# A helical minibinder against an Hsp90 activator homologue

A histidine on a target loop, able both to pack with its ring and to form hydrogen bonds, marked one edge of a binding site rich in aromatic residues. The target was the Activator of Hsp90 ATPase homologue 1/2-like C-terminal domain-containing protein from Planococcaceae, and its partner was an 86-residue minibinder. None of these binders was made or assayed, so every structure and outcome is a prediction.

Target sequence: MTAEITKNPTGYNATFNRYFEHSPEQVWAMLTDNRKIHRWFSGLQMEEEGELGHLSLEMGHGQKKEFPITEYKKGEVLAFEWGDDHVHFELAPEGQGTRVKMVETLPDITGQTPKDVAGWHVALDIMEAILDGHGIERTSEWERWYPEYKRLFESMGVDFA

Starting binder: GKPLSKEEYEKAEKELKEFIENRGKELEEKLKKLKEEGSKKQVMSPMEWFLIKSQAFEKAKKVPLEEGKKLADEFIKELYEIYKKR

Here is the predicted structure of the unmutated complex.
């Protein structure tokens, strides 16, 4: 099931709403513990937790791109800048597991956008699979979902030229 | 055929990942030079960067290390030619 794509005054939101059969503490660790982050998003790293903290992404040759944290509530909310975009995670207990809501704010839409949103879709699939004790072939899963996201953005009147 | 030790396998994977990361960064730098000097917009999104590296790695890790580096390098060169035309 694809994310919900909605228009806002400055662009679009892609909203992922997932249920993971794992505790909020386990899911939070997937977002904040570097040993776990590495498994679903190689090169992404939590450098400093907290409202004044940031994440980074390795760029080769010892270079890093930094992403300031914009909202932080331990165990519940992690939001950060993501290049020109913004990413907001919210976790809530639900039954014996966790309701995971992730919103990517997309102020600019390009031909790359559906590829990137599909990238997040698959990243969340892999995060869940790791918690479940299974593996997913990232590239084949991405090739499955990217066309769905392209069609979705096109159905909303976005022309990829 | 012949199994690598855990240590040899881990070293080979690390070396392959570093190779791909360095070639991906070189790609971004080449594309950035194709844009105007005054442009401050990033050439590749963080997710795009990640996807390129992970896809190259998945293709390359299925073969011996030096062959894998060659496959990854060819993939990245093809992306440069595509992106150059944009």
């Amino acid at each position: 099931m694809t994310a919900e794509i909605t228009k806002n005054p400055t662009g679009y939101n892609a909203t992922f709403n997932r249920y993971f059969e794992h505790s909020p503490e386990q899911v939070w660790a997937m977002l904040t513990d570097n040993r776990k982050i590495h498994r679903w998003f190689s090169g992404l790293q939590m450098e400093e937790e907290g409202e004044l903290g940031h994440l980074s992404l390795e760029m080769g040759h010892g270079q890093k791109k930094e992403f300031p944290i914009t909202e932080y509530k331990k165990g519940e909310v992690l939001a950060f800048e993501w290049g020109d975009d913004h990413v907001h995670f919210e976790l809530a207990p639900e039954g014996q597991g966790t309701r995971v809501k992730m919103v990517e704010t997309l102020p600019d839409i390009t031909g790359q956008t559906p590829k990137d949103v599909a990238g997040w879709h698959v990243a969340l699939d892999i995060m869940e699979a790791i918690l479940d004790g299974h593996g997913i072939e990232r590239t084949s899963e991405w090739e499955r979902w990217y066309p769905e996201y392209k069609r979705l953005f096109e159905s909303m009147g976005v022309d990829f030229a | 055929g012949k199994p690598l030790s855990k240590e040899e396998y881990e070293k080979a994977e690390k070396e392959l990942k570093e190779f791909i990361e360095n070639r991906g960064k070189e790609l971004e730098e080449k594309l950035k030079k194709l844009k105007e000097e005054g442009s401050k917009k990033q050439v590749m999104s963080p997710m795009e960067w990640f996807l390129i590296k992970s896809q190259a790695f998945e293709k390359a890790k299925k073969v011996p290390l030096e062959e894998g580096k060659k496959l990854a390098d060819e993939f990245i060169k093809e992306l440069y030619e595509i992106y150059k035309k944009r």

The binder's first helix lay against that histidine, target His61, while its second helix met target Phe41, Trp82 and Trp120. Each mutant of the binder was built from and compared with the reference, meaning the best design up to that point.

## The strand around target Met59

The first substitution was tryptophan 49 to isoleucine, in the second helix. Trp49 had rested on target Leu57 and Met59 and hydrogen-bonded to the backbone of target Glu58. Predicted affinity increased, and the mutant became the reference. Ile49 kept only the Met59 contact, but the binder shifted, bringing its Lys77, Tyr80 and Tyr83 against the target. The bulky indole may have prevented a better overall fit.

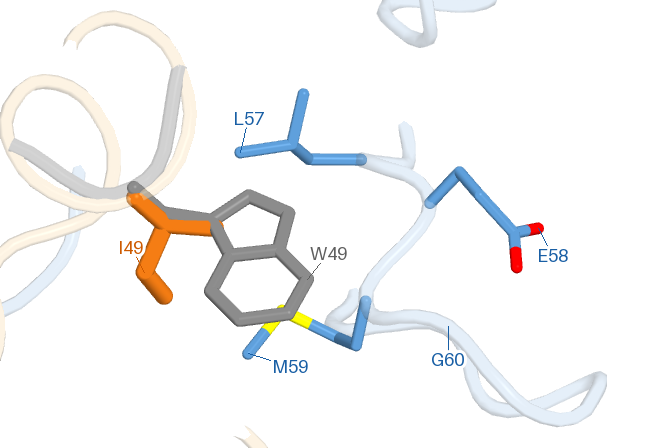
Tryptophan 49 (gray) to isoleucine (orange), with target Leu57, Glu58, Met59 and Gly60 in blue. In every panel, a dashed line is a polar contact in that particular model; a bond that most other predictions lack is treated as absent in the text.

Lysine 25 to glycine removed a first-helix side chain that had no stable target contact in the reference. This mutant was superior by the score and was carried forward. Gly25 only grazed target Met59, but the binder moved again: its Asn22 and Glu26 hydrogen-bonded to target His61, while its Lys77 and Tyr80 contacts were lost. Glycine usually destabilizes a helix, but here it perhaps made room for the target loop.

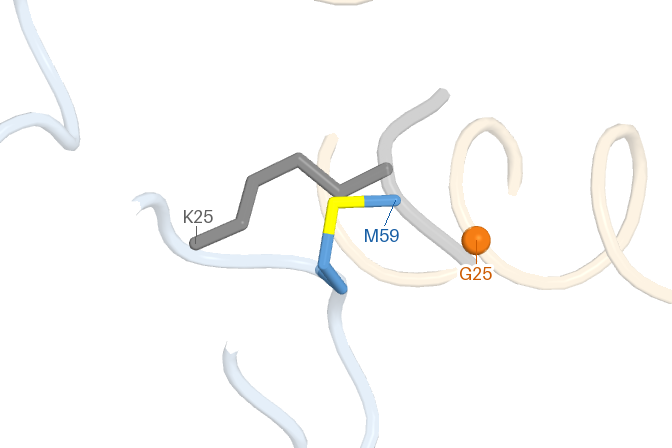
Lysine 25 to glycine near target Met59, with the old binder superimposed on the new pose.

## The aromatic patch and its borders

One mutant combined glutamate 26 to isoleucine with phenylalanine 50 to isoleucine. Glu26 had hydrogen-bonded to target His61, and Phe50, in the second helix, had lain against target Phe41, Ser42 and Arg138. Predicted affinity decreased sharply. The binder could not be placed with confidence, and the loss of either the polar group or the ring might have been responsible.

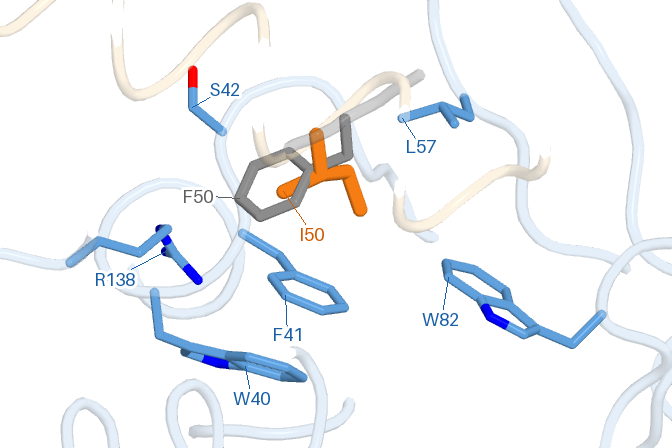
Phenylalanine 50 to isoleucine, with target Trp40, Phe41, Ser42, Leu57, Trp82 and Arg138.

Glutamate 21 to glutamine neutralized a first-helix side chain that touched target Glu58. Predicted affinity was essentially unchanged, so the reference stayed. Gln21 made the same contact, suggesting that the neighboring negative charges had cost little.

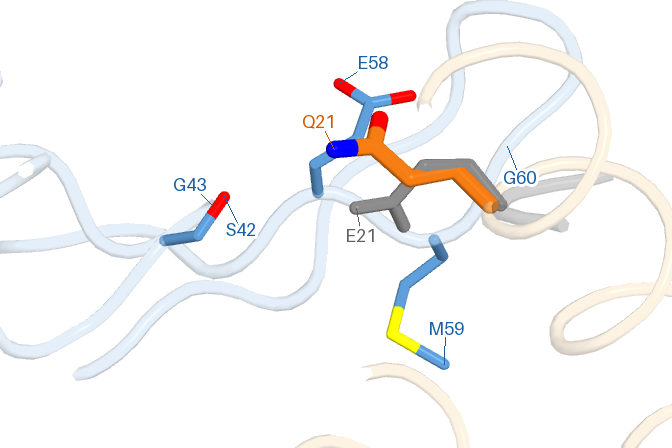
Glutamate 21 to glutamine, near target Ser42, Glu58 and Gly60.

Phenylalanine 50 to alanine was paired with serine 54 to aspartate. Both original residues had met target Arg138, Phe50 by packing and Ser54, a helical turn away, by a hydrogen bond. The pair was far inferior by the score, and no reliable complex emerged. Aspartate could in principle pair with arginine, but any such benefit was apparently outweighed.

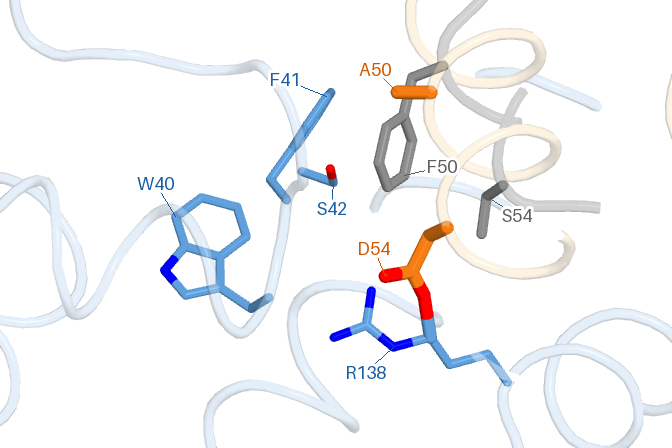
Phenylalanine 50 to alanine and serine 54 to aspartate, with target Trp40, Phe41, Ser42 and Arg138.

Next came glutamate 28 to arginine with methionine 47 to glutamate. In the first helix, Glu28 had touched target Met59 and formed a salt bridge with target Lys65. In the second, Met47 had nestled among target Phe41, Asp116, Gly119 and Trp120. A large decrease in predicted affinity followed, and the binding arrangement became uncertain. Either substitution could have done harm, since one would face a lysine with like charge and the other would bury a carboxylate beside an aspartate.

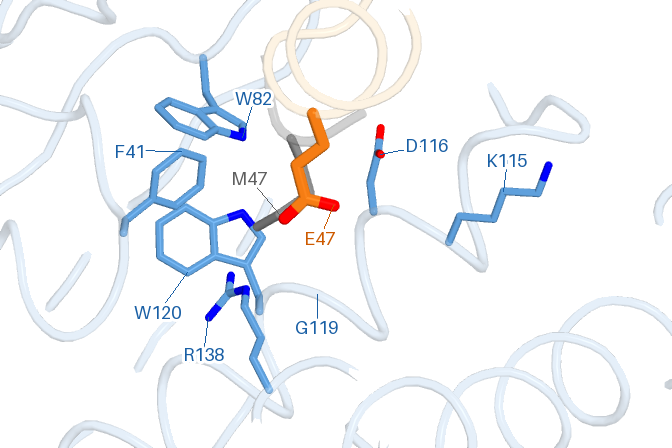
Methionine 47 to glutamate, among target Phe41, Asp116, Gly119 and Trp120.

## Target Asp116, Gln112 and His61

Serine 45 to threonine altered the loop before the second helix, where Ser45 had hydrogen-bonded to target Asp116. The mutant was level with the reference by the score and was not kept. Thr45 preserved the bond and added packing against Asp116, so the shared hydroxyl probably mattered more than the extra methyl group.

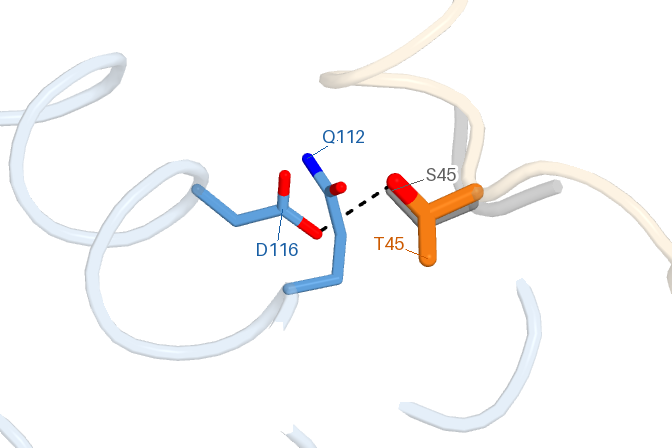
Serine 45 to threonine, beside target Gln112 and Asp116.

Glutamate 28 to phenylalanine was combined with glutamate 48 to serine. Glu28 had contacted target Met59 and Lys65, while Glu48, in the second helix, had leaned on target Gln112. Predicted affinity decreased. Ser48 hydrogen-bonded to target Gln112 and Asp116, and Phe28 still touched Met59, but the salt bridge disappeared, as did the hydrogen bonds from binder Asn22 and Glu26 to target His61. These losses may have outweighed the gains, though neither substitution was tried alone.

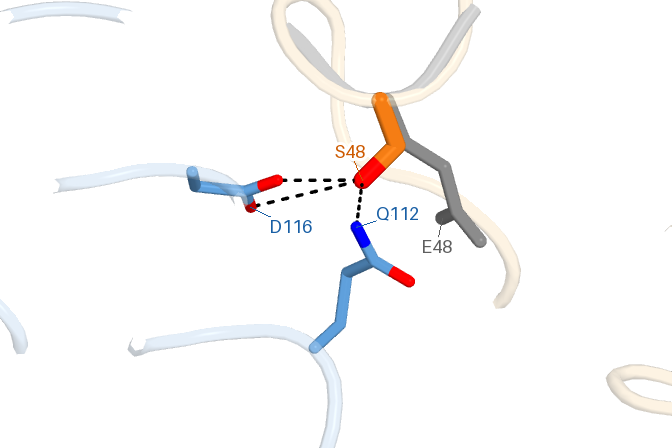
Glutamate 48 to serine, beside target Gln112 and Asp116.

Glutamate 26 to glutamine replaced an acid with an amide where the binder had packed against and hydrogen-bonded to target His61. By the score, the mutant was far inferior. Gln26 retained both interactions, and binder Gly25 gained a backbone hydrogen bond with target Met59, so the contacts did not explain the result. The negative charge itself may have mattered.

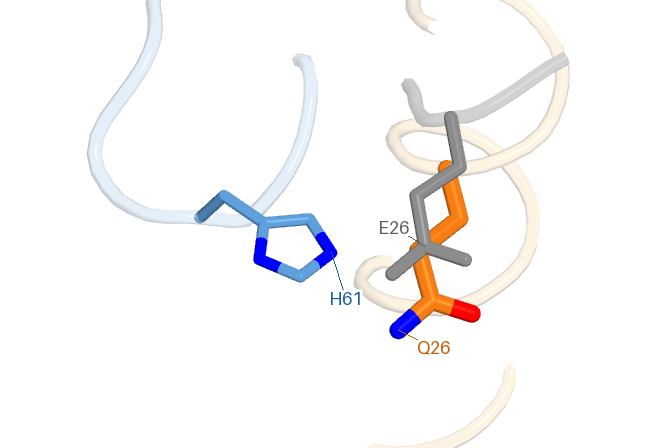
Glutamate 26 to glutamine, next to target His61.

## The target's Ser42 loop and the neighboring strand

Phenylalanine 50 to alanine was then made alone, removing the ring that had met target Phe41, Ser42 and Arg138. Predicted affinity decreased steeply, and the model gave no dependable placement. This substitution was therefore enough to account for the earlier result with Asp54, probably because a methyl group could not fill the space left by the ring.

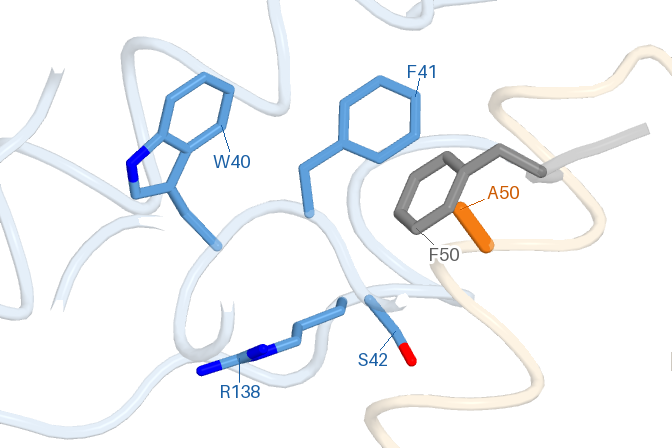
Phenylalanine 50 to alanine, with target Trp40, Phe41, Ser42 and Arg138.

Lysine 17 to threonine changed a first-helix residue that had only brushed target Ser42. The mutant proved inferior by the score. Thr17 made similarly faint contact, binder Gly25 gained a backbone bond to target Met59, and binder Glu21 now lay near the like charge of target Glu58. That repulsion, or threonine's weaker preference for helices, could have contributed.

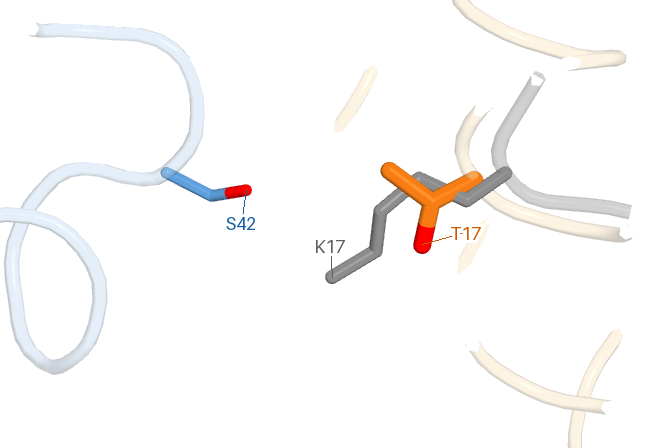
Lysine 17 to threonine, near target Ser42.

Another mutant joined glutamate 21 to glutamine with isoleucine 49 to phenylalanine. Glu21 had touched target Glu58, and Ile49 target Met59. Predicted affinity increased, and both substitutions entered the reference. Phe49 reached target Leu57 as well as Met59, Gln21 hydrogen-bonded to target Glu58, and binder Gln42 bonded to target Asp84, although binder Lys53 and Ser54 lost hydrogen bonds. Because Gln21 alone had been neutral, the gain likely came from the broader packing of Phe49, by itself or in cooperation with Gln21.

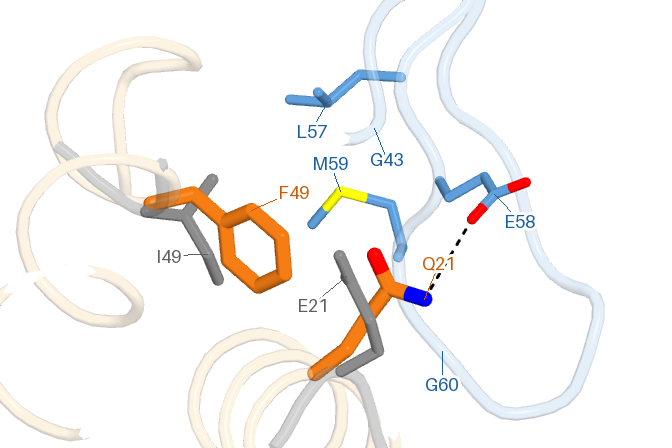
Glutamate 21 to glutamine and isoleucine 49 to phenylalanine, with target Leu57, Glu58, Met59 and Gly60.

Phenylalanine 50 to tyrosine added a hydroxyl to the ring that now contacted target Phe41 and Arg138. Predicted affinity hardly moved, and Phe50 was retained. Tyr50 stayed against Phe41 but lost Arg138, suggesting that the aromatic contact was the more important one.

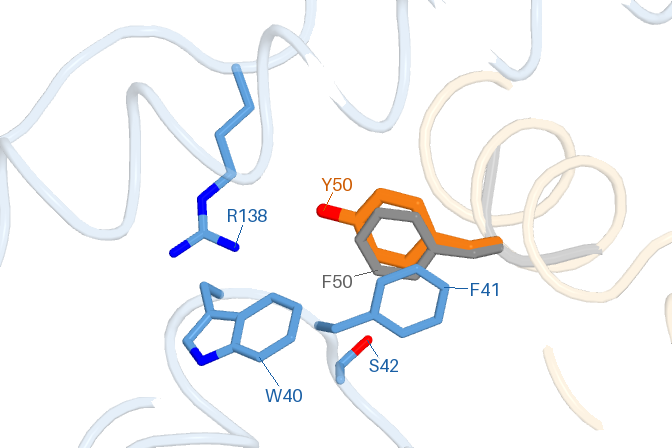
Phenylalanine 50 to tyrosine, with target Trp40, Phe41, Ser42 and Arg138.

Asparagine 22 to serine accompanied phenylalanine 49 to leucine. Asn22 had lain against target Gly60 and His61 and bonded to the histidine's backbone, while Phe49 had spanned target Leu57 and Met59. This combination was far inferior by the score. Ser22 still hydrogen-bonded to His61, though no longer to its backbone. Leu49 missed Leu57, and binder Gln21 lost its bond to target Glu58. Shorter reach at either position was a plausible cause.

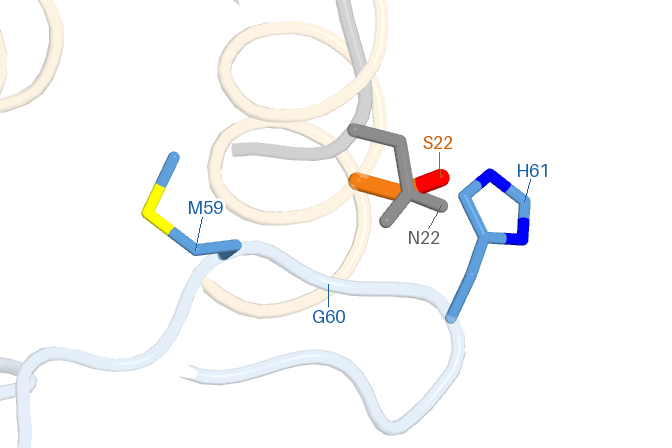
Asparagine 22 to serine, beside target Met59, Gly60 and His61.

Phenylalanine 49 to tryptophan enlarged the ring lying on target Leu57 and Met59, restoring the starting residue. Predicted affinity decreased greatly. Trp49 kept both contacts and bonded to the backbone of target Glu58, but binder Gln21 lost its hold on that residue. As in the starting design, the indole may have been too bulky for the surrounding interface to settle well.

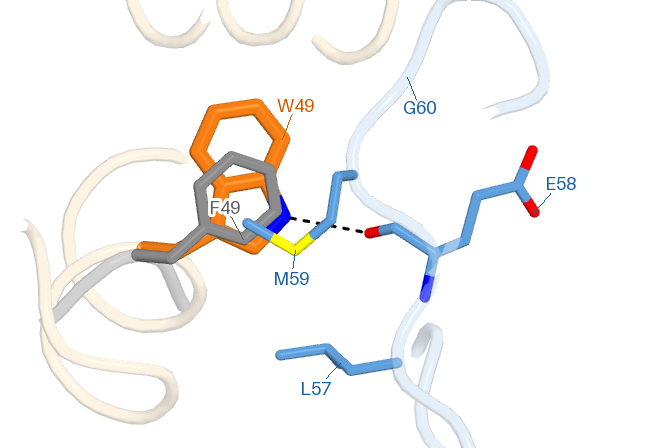
Phenylalanine 49 to tryptophan, with target Leu57, Glu58, Met59 and Gly60.

## The whole interface

The best design differed from the start by glutamate 21 to glutamine, lysine 25 to glycine and tryptophan 49 to phenylalanine. It was far superior to the start by the score, and its interface was predicted with confidence.

Final binder: GKPLSKEEYEKAEKELKEFIQNRGGELEEKLKKLKEEGSKKQVMSPMEFFLIKSQAFEKAKKVPLEEGKKLADEFIKELYEIYKKR

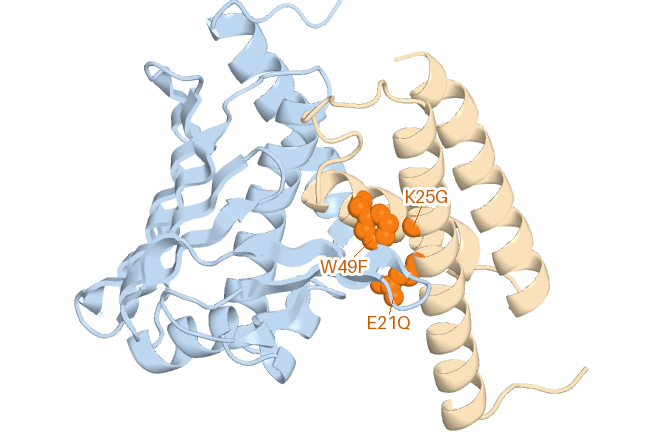
The final complex, with the target pale blue, the binder pale orange and the side chains that differ from the start as orange spheres.

The predictions favored a hydrophobic center on the binder's second helix. Position 50 called for an aromatic ring, phenylalanine or tyrosine, against target Phe41. Position 49 did best with phenylalanine across target Leu57 and Met59, accompanied by binder Gln21. Binder Met47, near target Trp120, and binder Pro46, on target Phe67 and Trp82, completed this center, although Met47 was changed only in a pair and Pro46 never.

Around that center, the predictions favored glycine at binder position 25, glutamate rather than glutamine at 26, lysine over threonine at 17, and either serine or threonine at 45. Paired substitutions gave weaker support for keeping binder Asn22, Glu28 and Glu48. The choices to avoid were tryptophan at 49, loss of the ring at 50, loss of the charge at 26 and, probably, a buried acid at 47.